# Reading an Antibody Interface on a DUF2188 Domain-Containing Protein

The surface covered by this antibody is a mixed one: charged and polar strand and loop residues at one side, a small, mostly nonpolar stretch in the middle, and two helix arginines at the far side. It belongs to the DUF2188 domain-containing protein from Caulobacter. In this document, structures and binding effects are computational inferences, not observations.

Target sequence: MNKSLGERIVITVCRNEGLWAAEEAGVYFGASADKDIAKASAAKRARERMGQGHTCQIRISGEHGFAI

Starting antibody, variable domains: VH: EVQLVESGGGLVQPGGSLRLSCATSGFTFDDSMMSWVRQPPGKALEWLGFIRQGVLGGTTEYSASVKGRFSISRDNSQSILYLQMNTLRAEDSATYYCARMRFSINALKYWGQGTSVTVSS VL: DIVMTQSPSSLAVSAGEKVTMSCKSSQSLFADAVGGNILAWYQQKPGQSPKLLIYWASNRLSGVPDRFTGSGSGTDFTLTINGVQAEDLAVYYCKQNRRLITFGGGTKLELK

Computed backbone of the complex, before any changes:
């Protein structure tokens, strides 16, 4: 069931108006001029969601996506 | 200055298809998440879906009400957003808006003026 | 899916009065990653496109008169207009962006 608990969460990291930011389900966070800071924000969020019982995928602009 | 201009609305028969366009200018289209929102006459706003930045493959998310019938695409070279509507029904009659997300505020700040779609026999 | 419920569906007030309208969500709109509630308020005047007034529940967008105040958290949110003016005739929508996007049903403000 596509809407059940445990559905995979996708967090994306991409440029937005000249900055890097992470995004989950339309919500942007972790904005920085430094891509690695935005990636770290995405990784932190993914760990939090996995601690809640979800599987996660991080997609990063210019890189192939990966699951944590 | 940000501009969003919808077009392609009109009268269509039930079961038909229609493609709407949103011509954009005044911002970096490739870096922007874009949404489609509709409003039936005298009714509430209804979000239909969004499309992510093209560098992420332009992935989409849809509301349950249109998933499987509508598709959102983008042409980053021309800075145009599209909404393909298939298997149209009378309840799809509405004004259709494109809107731009402002990531710093997590809200749809910029809206077009809308294009009208009427689905009628 | 997060359901947004607005009340009342309509109301009529005299110019200069205080107006309060409610928006309730079926799930908390607080996002730890942002440190805030991902709720916005929009004004739609007759024949016009929606206009953003409030983001993150309580932040007025630049150029929005300070008679408009957003408040609340979690699942319960309020838009208040202190001293309603004639140009405030509109339908007001709340919108969550905590998970995808959902609009409330709207509150129509009429002036007497």

Numbering runs sequentially along each chain, so it will not match standard antibody schemes. In the starting model, the heavy chain met target residues C14, R15, N16, E17, E23 and Y28, while the light chain sat over A25, G26 and F29, close to the arginines R45 and R49. Each design below was compared with the best sequence so far, called the parent sequence.

## The light-chain rim near A25

The first design carried the light-chain edit R99Q, in CDR-L3. Predicted affinity was essentially unchanged, and the parent sequence was kept. Light-chain R99 had only grazed target A25, and Q99 made no steady contact with the target. Exchanging a charged side chain for a neutral polar one probably mattered little because so little contact was at stake.

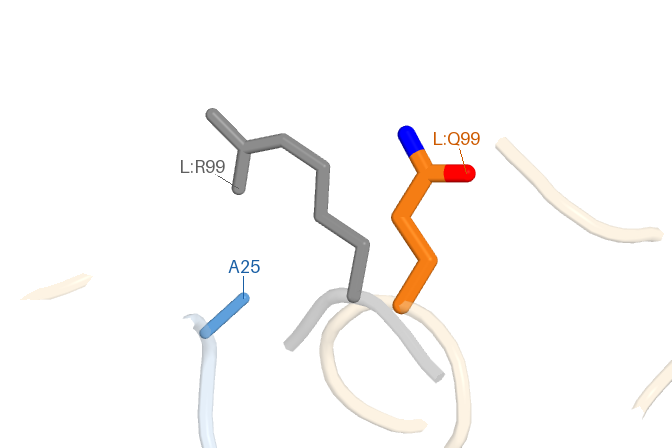
Light-chain R99Q beside target A25, with the old side chain in gray, the new one orange and the target blue. In every panel, a dashed line is a polar contact in that particular model; the text follows the consensus of the predictions, so the two can differ.

## The heavy-chain floor: C14, E23 and G26

The next design made the heavy-chain edit L56A, in CDR-H2. It was a better predicted binder and became the parent sequence. L56 had packed against target T12, C14 and S61; A56 kept only C14. Meanwhile, the backbone of neighboring heavy-chain V55 gained a hydrogen bond to S61, and heavy-chain Q53 lost its packing on C14. A smaller side chain may simply fit this spot better, even with fewer contacts of its own.

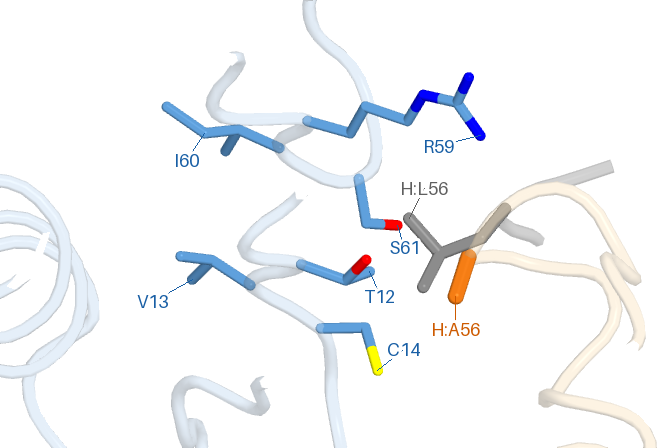
Heavy-chain L56A near target T12, V13, C14, R59, I60 and S61.

Also in CDR-H2, the heavy-chain edit F50W exchanged one aromatic side chain for a larger one. The model predicted no meaningful change in affinity, so the parent sequence stayed. F50 had packed on target G26, and W50 covered both A25 and G26. Elsewhere, heavy-chain D31 gained a hydrogen bond to the backbone of E17, but Q53 lost one to the backbone of R15 and V55 lost its bond to S61. The gains and losses may have roughly offset each other.

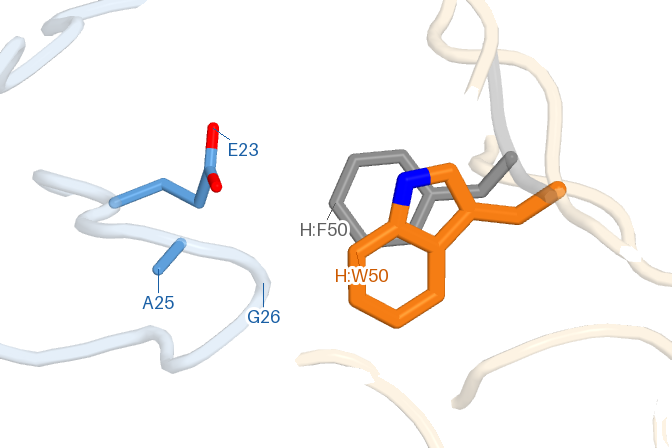
Heavy-chain F50W near target E23, A25 and G26.

Heavy-chain M33 lies in CDR-H1, and the edit here was M33I. Predicted affinity decreased, and the edit was not carried forward. Methionine had packed on both E23 and Y28 of the target, whereas isoleucine kept only Y28. Heavy-chain N106 also lost its packing on Y28, while heavy-chain F103 gained contact with target A31. The shorter isoleucine side chain may not serve both target residues as well as methionine.

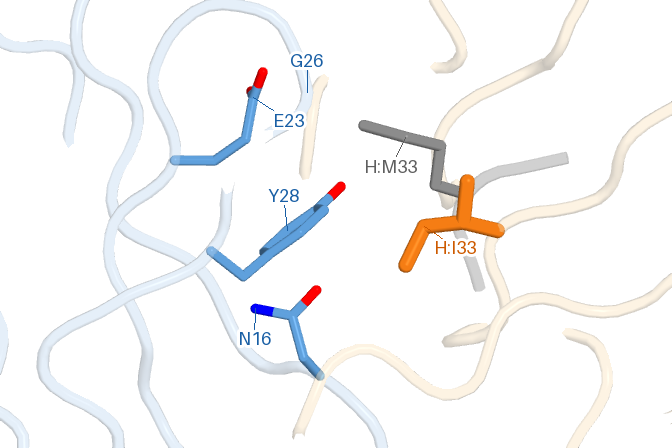
Heavy-chain M33I near target N16, E23, G26 and Y28.

The heavy-chain edit A56M returned a long nonpolar side chain to position 56. This was a poorer predicted binder, and A56 remained in the parent sequence. A56 had packed on target C14, but the model could not place M56 reliably, so its contacts cannot be read closely. Along with the earlier result for leucine, the outcome is consistent with limited tolerance for bulk here.

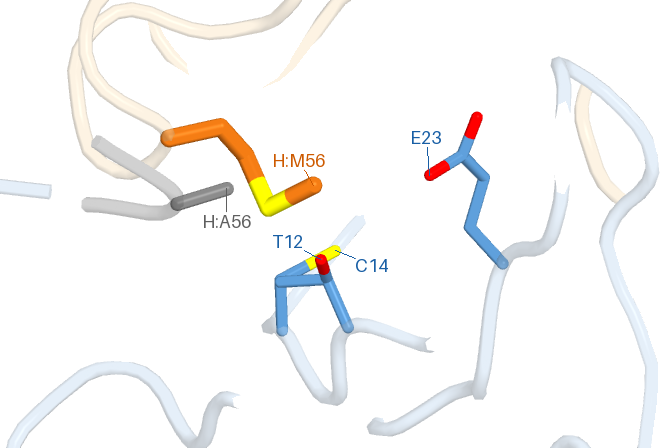
Heavy-chain A56M near target T12, C14 and E23.

## The E17 corner and its neighbors

Two CDR-H3 edits came together in the following design: heavy-chain R102G and F103L. The pair was predicted to destabilize the complex, and neither was kept. R102 had packed on target E17 and formed a salt bridge with it; F103 had packed on N16, E17, L19, A21 and Y28. Neither replacement was placed with confidence. Glycine cannot supply arginine's positive charge opposite E17, which may have contributed, but the design does not separate the two edits.

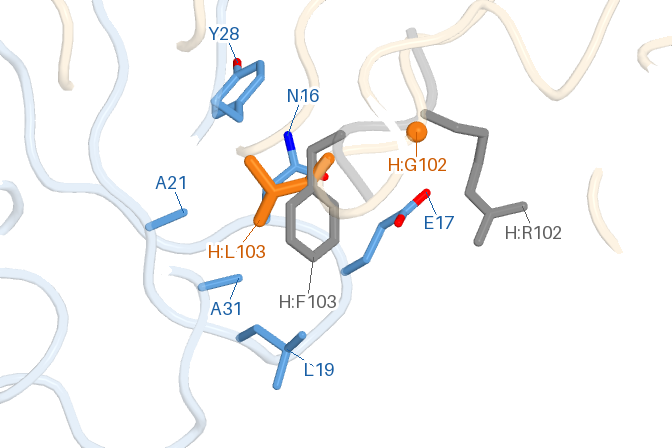
Heavy-chain R102G and F103L near target N16, E17, L19, A21, Y28 and A31.

On the light chain, the CDR-L3 edit N97T replaced one small polar residue with another. It left predicted affinity about level, and the parent sequence did not change. The side chain of N97 had made a hydrogen bond to the backbone of target G26; T97 had only marginal contact with A25, G26 and V27. Heavy-chain Q53 also lost its hydrogen bond to the backbone of R15. The contacts alone would suggest a loss, so they do not explain this near-tie.

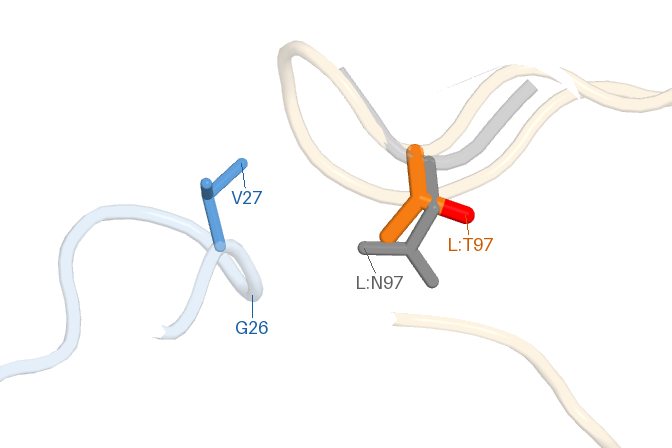
Light-chain N97T near target G26 and V27.

The heavy-chain edit G57D placed a negative charge in CDR-H2. Predicted affinity fell, and G57 was retained. Neither residue made steady contact with the target. Around them, heavy-chain A56 lost its packing on C14 and N106 lost its packing on Y28, although light-chain D32 gained a salt bridge with target R45. Those mixed changes do not clearly account for the result.

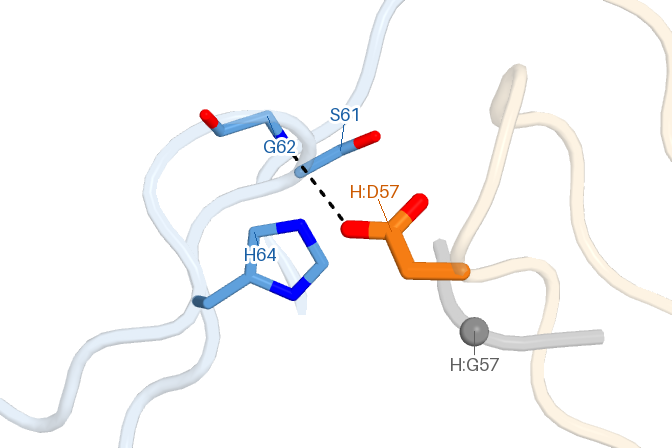
Heavy-chain G57D near target S61, G62 and H64.

In CDR-H3, the heavy-chain edit F103G removed an aromatic side chain altogether. The result was a predicted gain, and G103 entered the parent sequence. F103's broad packing disappeared, but the backbone of G103 made hydrogen bonds to target N16 and E17. Heavy-chain S104 gained a hydrogen bond to E17, the backbone of D31 gained one to N16, and R52 added packing on E23; Q53 lost its bond to N16. A small residue may suit this polar corner by leaving room for such contacts.

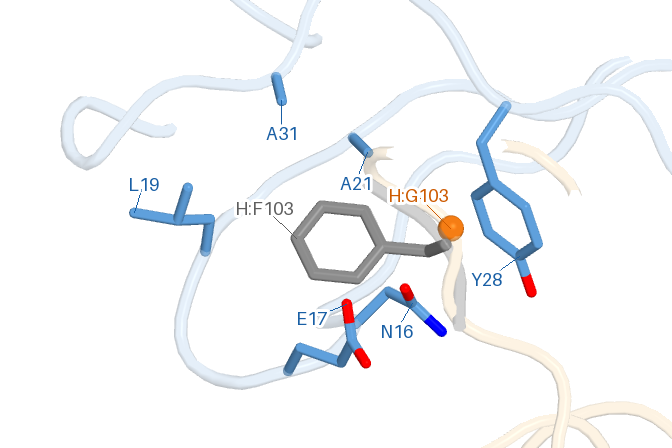
Heavy-chain F103G near target N16, E17, L19, A21, Y28 and A31.

## Charges at R15 and the light-chain side

One design joined the heavy-chain edit D31R, in CDR-H1, with the light-chain edit A33L, in CDR-L1. It showed a large predicted loss, and both edits were set aside. Heavy-chain D31 had packed on target R15 and N16 and made hydrogen bonds to N16 and the backbone of G18. R31 instead brought a second positive charge close to R15. Light-chain L33 kept contact with F29 and added R45, and light-chain I38 gained packing on V27. Charge repulsion at R15 is a likely contributor, though the edits were not tested apart.

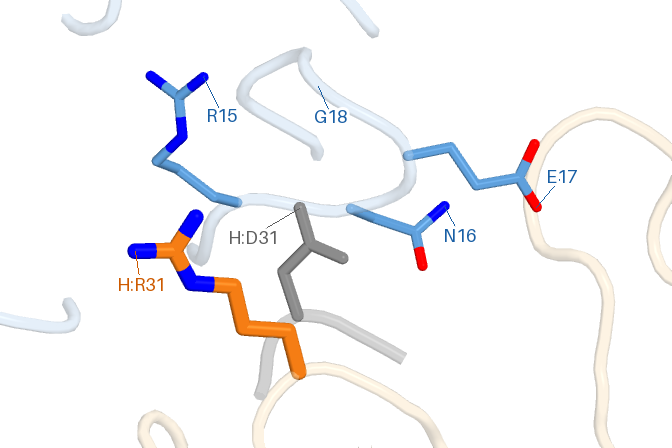
Heavy-chain D31R near target R15, N16, E17 and G18.

Back at light-chain position 97, the edit was N97W. Predicted affinity decreased sharply, and N97 was kept. Its hydrogen bond to the backbone of G26 was not retained, and the model found no dependable placement for tryptophan. Since threonine had been tolerated here, loss of that bond seems an insufficient explanation; the much greater bulk of tryptophan may be the problem.

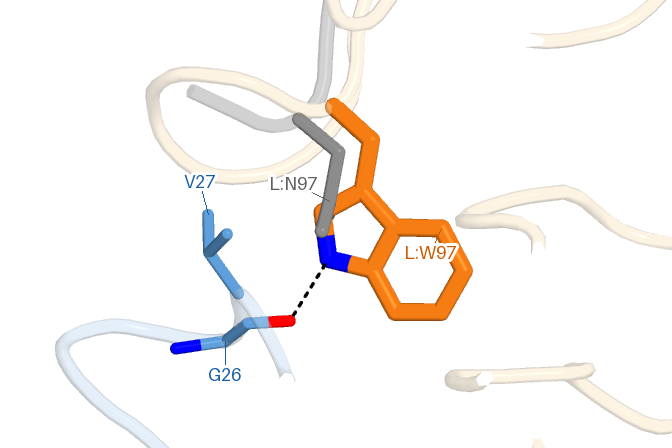
Light-chain N97W near target G26 and V27.

Another design combined the heavy-chain edits R52K, in CDR-H2, and G103N, in CDR-H3. It was a far poorer predicted binder, and the parent sequence stood. K52 preserved the salt bridge with target E23 but not arginine's packing on it. N103 gained contacts with N16 and Y28 while its backbone stayed bonded to E17. Yet the whole binding pose shifted, and heavy-chain M33 lost its packing on both E23 and Y28. That displacement may have outweighed the new polar contacts, but neither edit can be blamed individually.

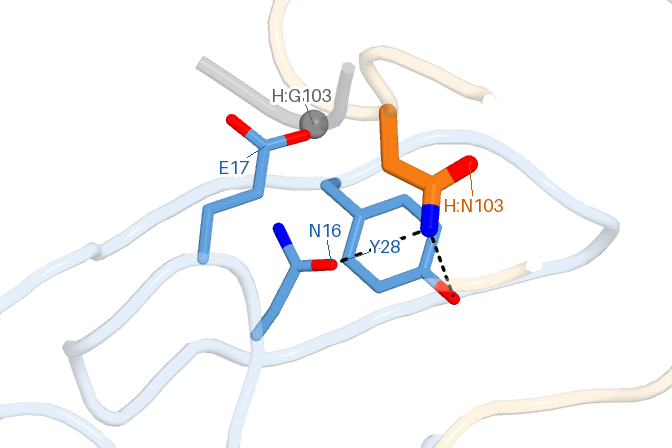
Heavy-chain G103N near target N16, E17 and Y28.

The heavy-chain edit S104G then removed a small polar side chain from CDR-H3. The change was predicted to destabilize the complex, so S104 stayed. Serine had made a hydrogen bond to target E17; glycine could do so only through its backbone. D31 gained a hydrogen bond to the backbone of E17, while G103 lost its bond to N16. Losing serine's polar side chain beside a charged residue may explain part of the decline.

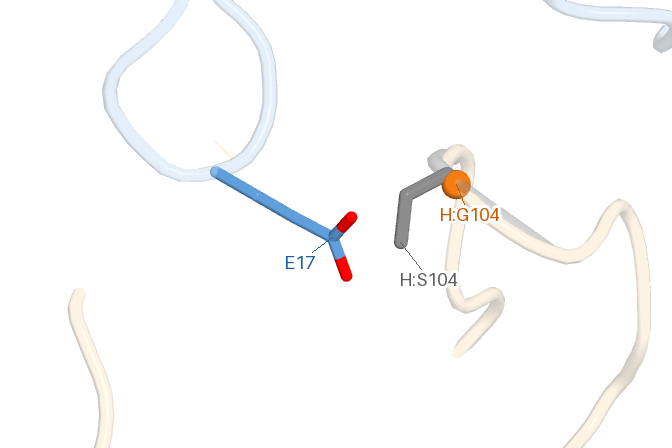
Heavy-chain S104G near target E17.

Heavy-chain G103T, in CDR-H3, was paired with light-chain A33F, in CDR-L1. Together they gave no clear predicted change, and the parent sequence was retained. T103 packed on target N16, E17 and Y28 and added a side-chain hydrogen bond to E17. Light-chain F33 widened its packing from F29 to V27 and R45. Against this, heavy-chain R52 lost its packing on E23, and light-chain D32 came close to the like-charged E48. These opposing changes may have balanced, but a tie between paired edits cannot show what each did.

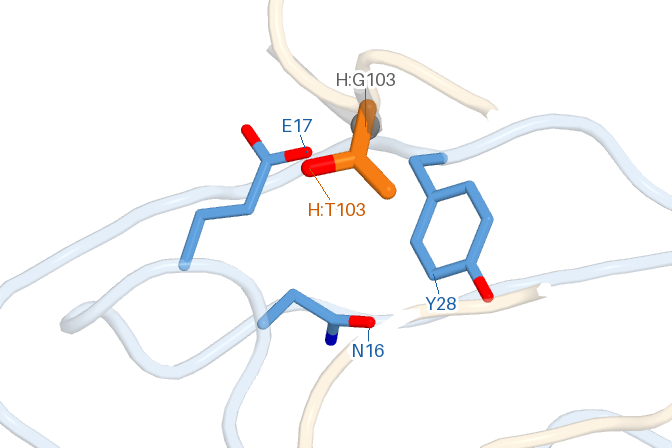
Heavy-chain G103T near target N16, E17 and Y28.

The next pair was heavy-chain D31E, in CDR-H1, and light-chain A31D, in CDR-L1. This design was a better predicted binder and replaced the parent sequence. Heavy-chain E31 kept the hydrogen bonds to N16 and the backbone of G18 and added a salt bridge with target R15. Light-chain A31 had made no steady contact, while D31 formed a salt bridge with R45. New pairings of opposite charge plausibly helped, though their separate contributions are unknown.

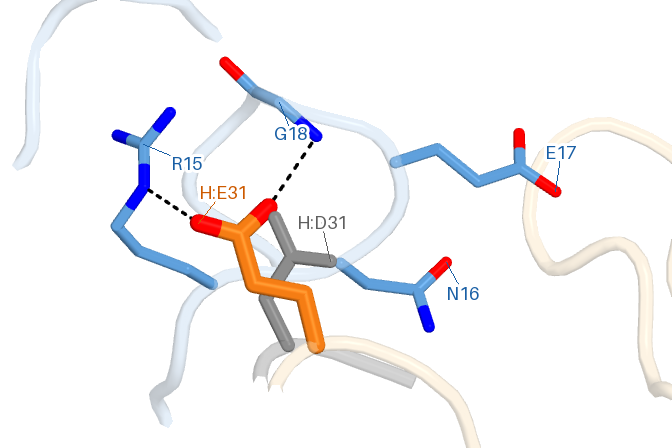
Heavy-chain D31E near target R15, N16, E17 and G18.

The overall best design therefore carried heavy-chain D31E, L56A and F103G with light-chain A31D. Its predicted affinity was far better than that of the starting antibody, and its modeled interface was confident.

Final antibody, variable domains: VH: EVQLVESGGGLVQPGGSLRLSCATSGFTFDESMMSWVRQPPGKALEWLGFIRQGVAGGTTEYSASVKGRFSISRDNSQSILYLQMNTLRAEDSATYYCARMRGSINALKYWGQGTSVTVSS VL: DIVMTQSPSSLAVSAGEKVTMSCKSSQSLFDDAVGGNILAWYQQKPGQSPKLLIYWASNRLSGVPDRFTGSGSGTDFTLTINGVQAEDLAVYYCKQNRRLITFGGGTKLELK

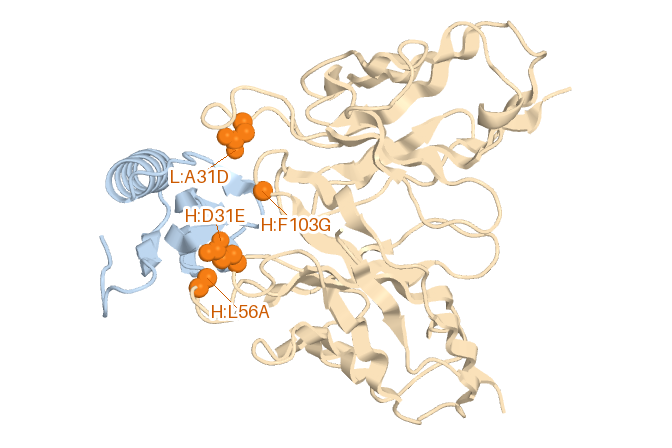
The whole final complex, with the target pale blue, the binder pale orange and the side chains that differ from the start shown as orange spheres.

## What this surface wants from a binder

The predictions favor matching charge around the rim. On the heavy chain, an acidic residue at position 31 faces target R15, where arginine fared badly within a paired design. R102 faces E17 and R52 faces E23; keeping both is prudent, although each was changed only alongside another residue. On the light chain, an acidic residue at position 31 can pair with R45, but its benefit was never isolated.

Size matters as much as charge. Heavy-chain position 56 favored alanine over leucine or methionine beside C14. Position 103 favored glycine over phenylalanine near N16 and E17; threonine remains possible, while asparagine was tested only in a poor pair. S104 is worth keeping for its polar side chain, and M33 for its contact with E23 and Y28. An aromatic residue suits position 50, where phenylalanine and tryptophan performed alike over G26.

On the light chain, position 97 accepted small polar residues but not tryptophan. Position 33 remains unresolved, since its larger replacements came only in pairs. The predictions also advise against aspartate at heavy-chain position 57, even though its contacts do not reveal why. Heavy-chain Q53 and N106 and light-chain L100 also touch the target in the final model, but they were never varied, so their importance is still an open question.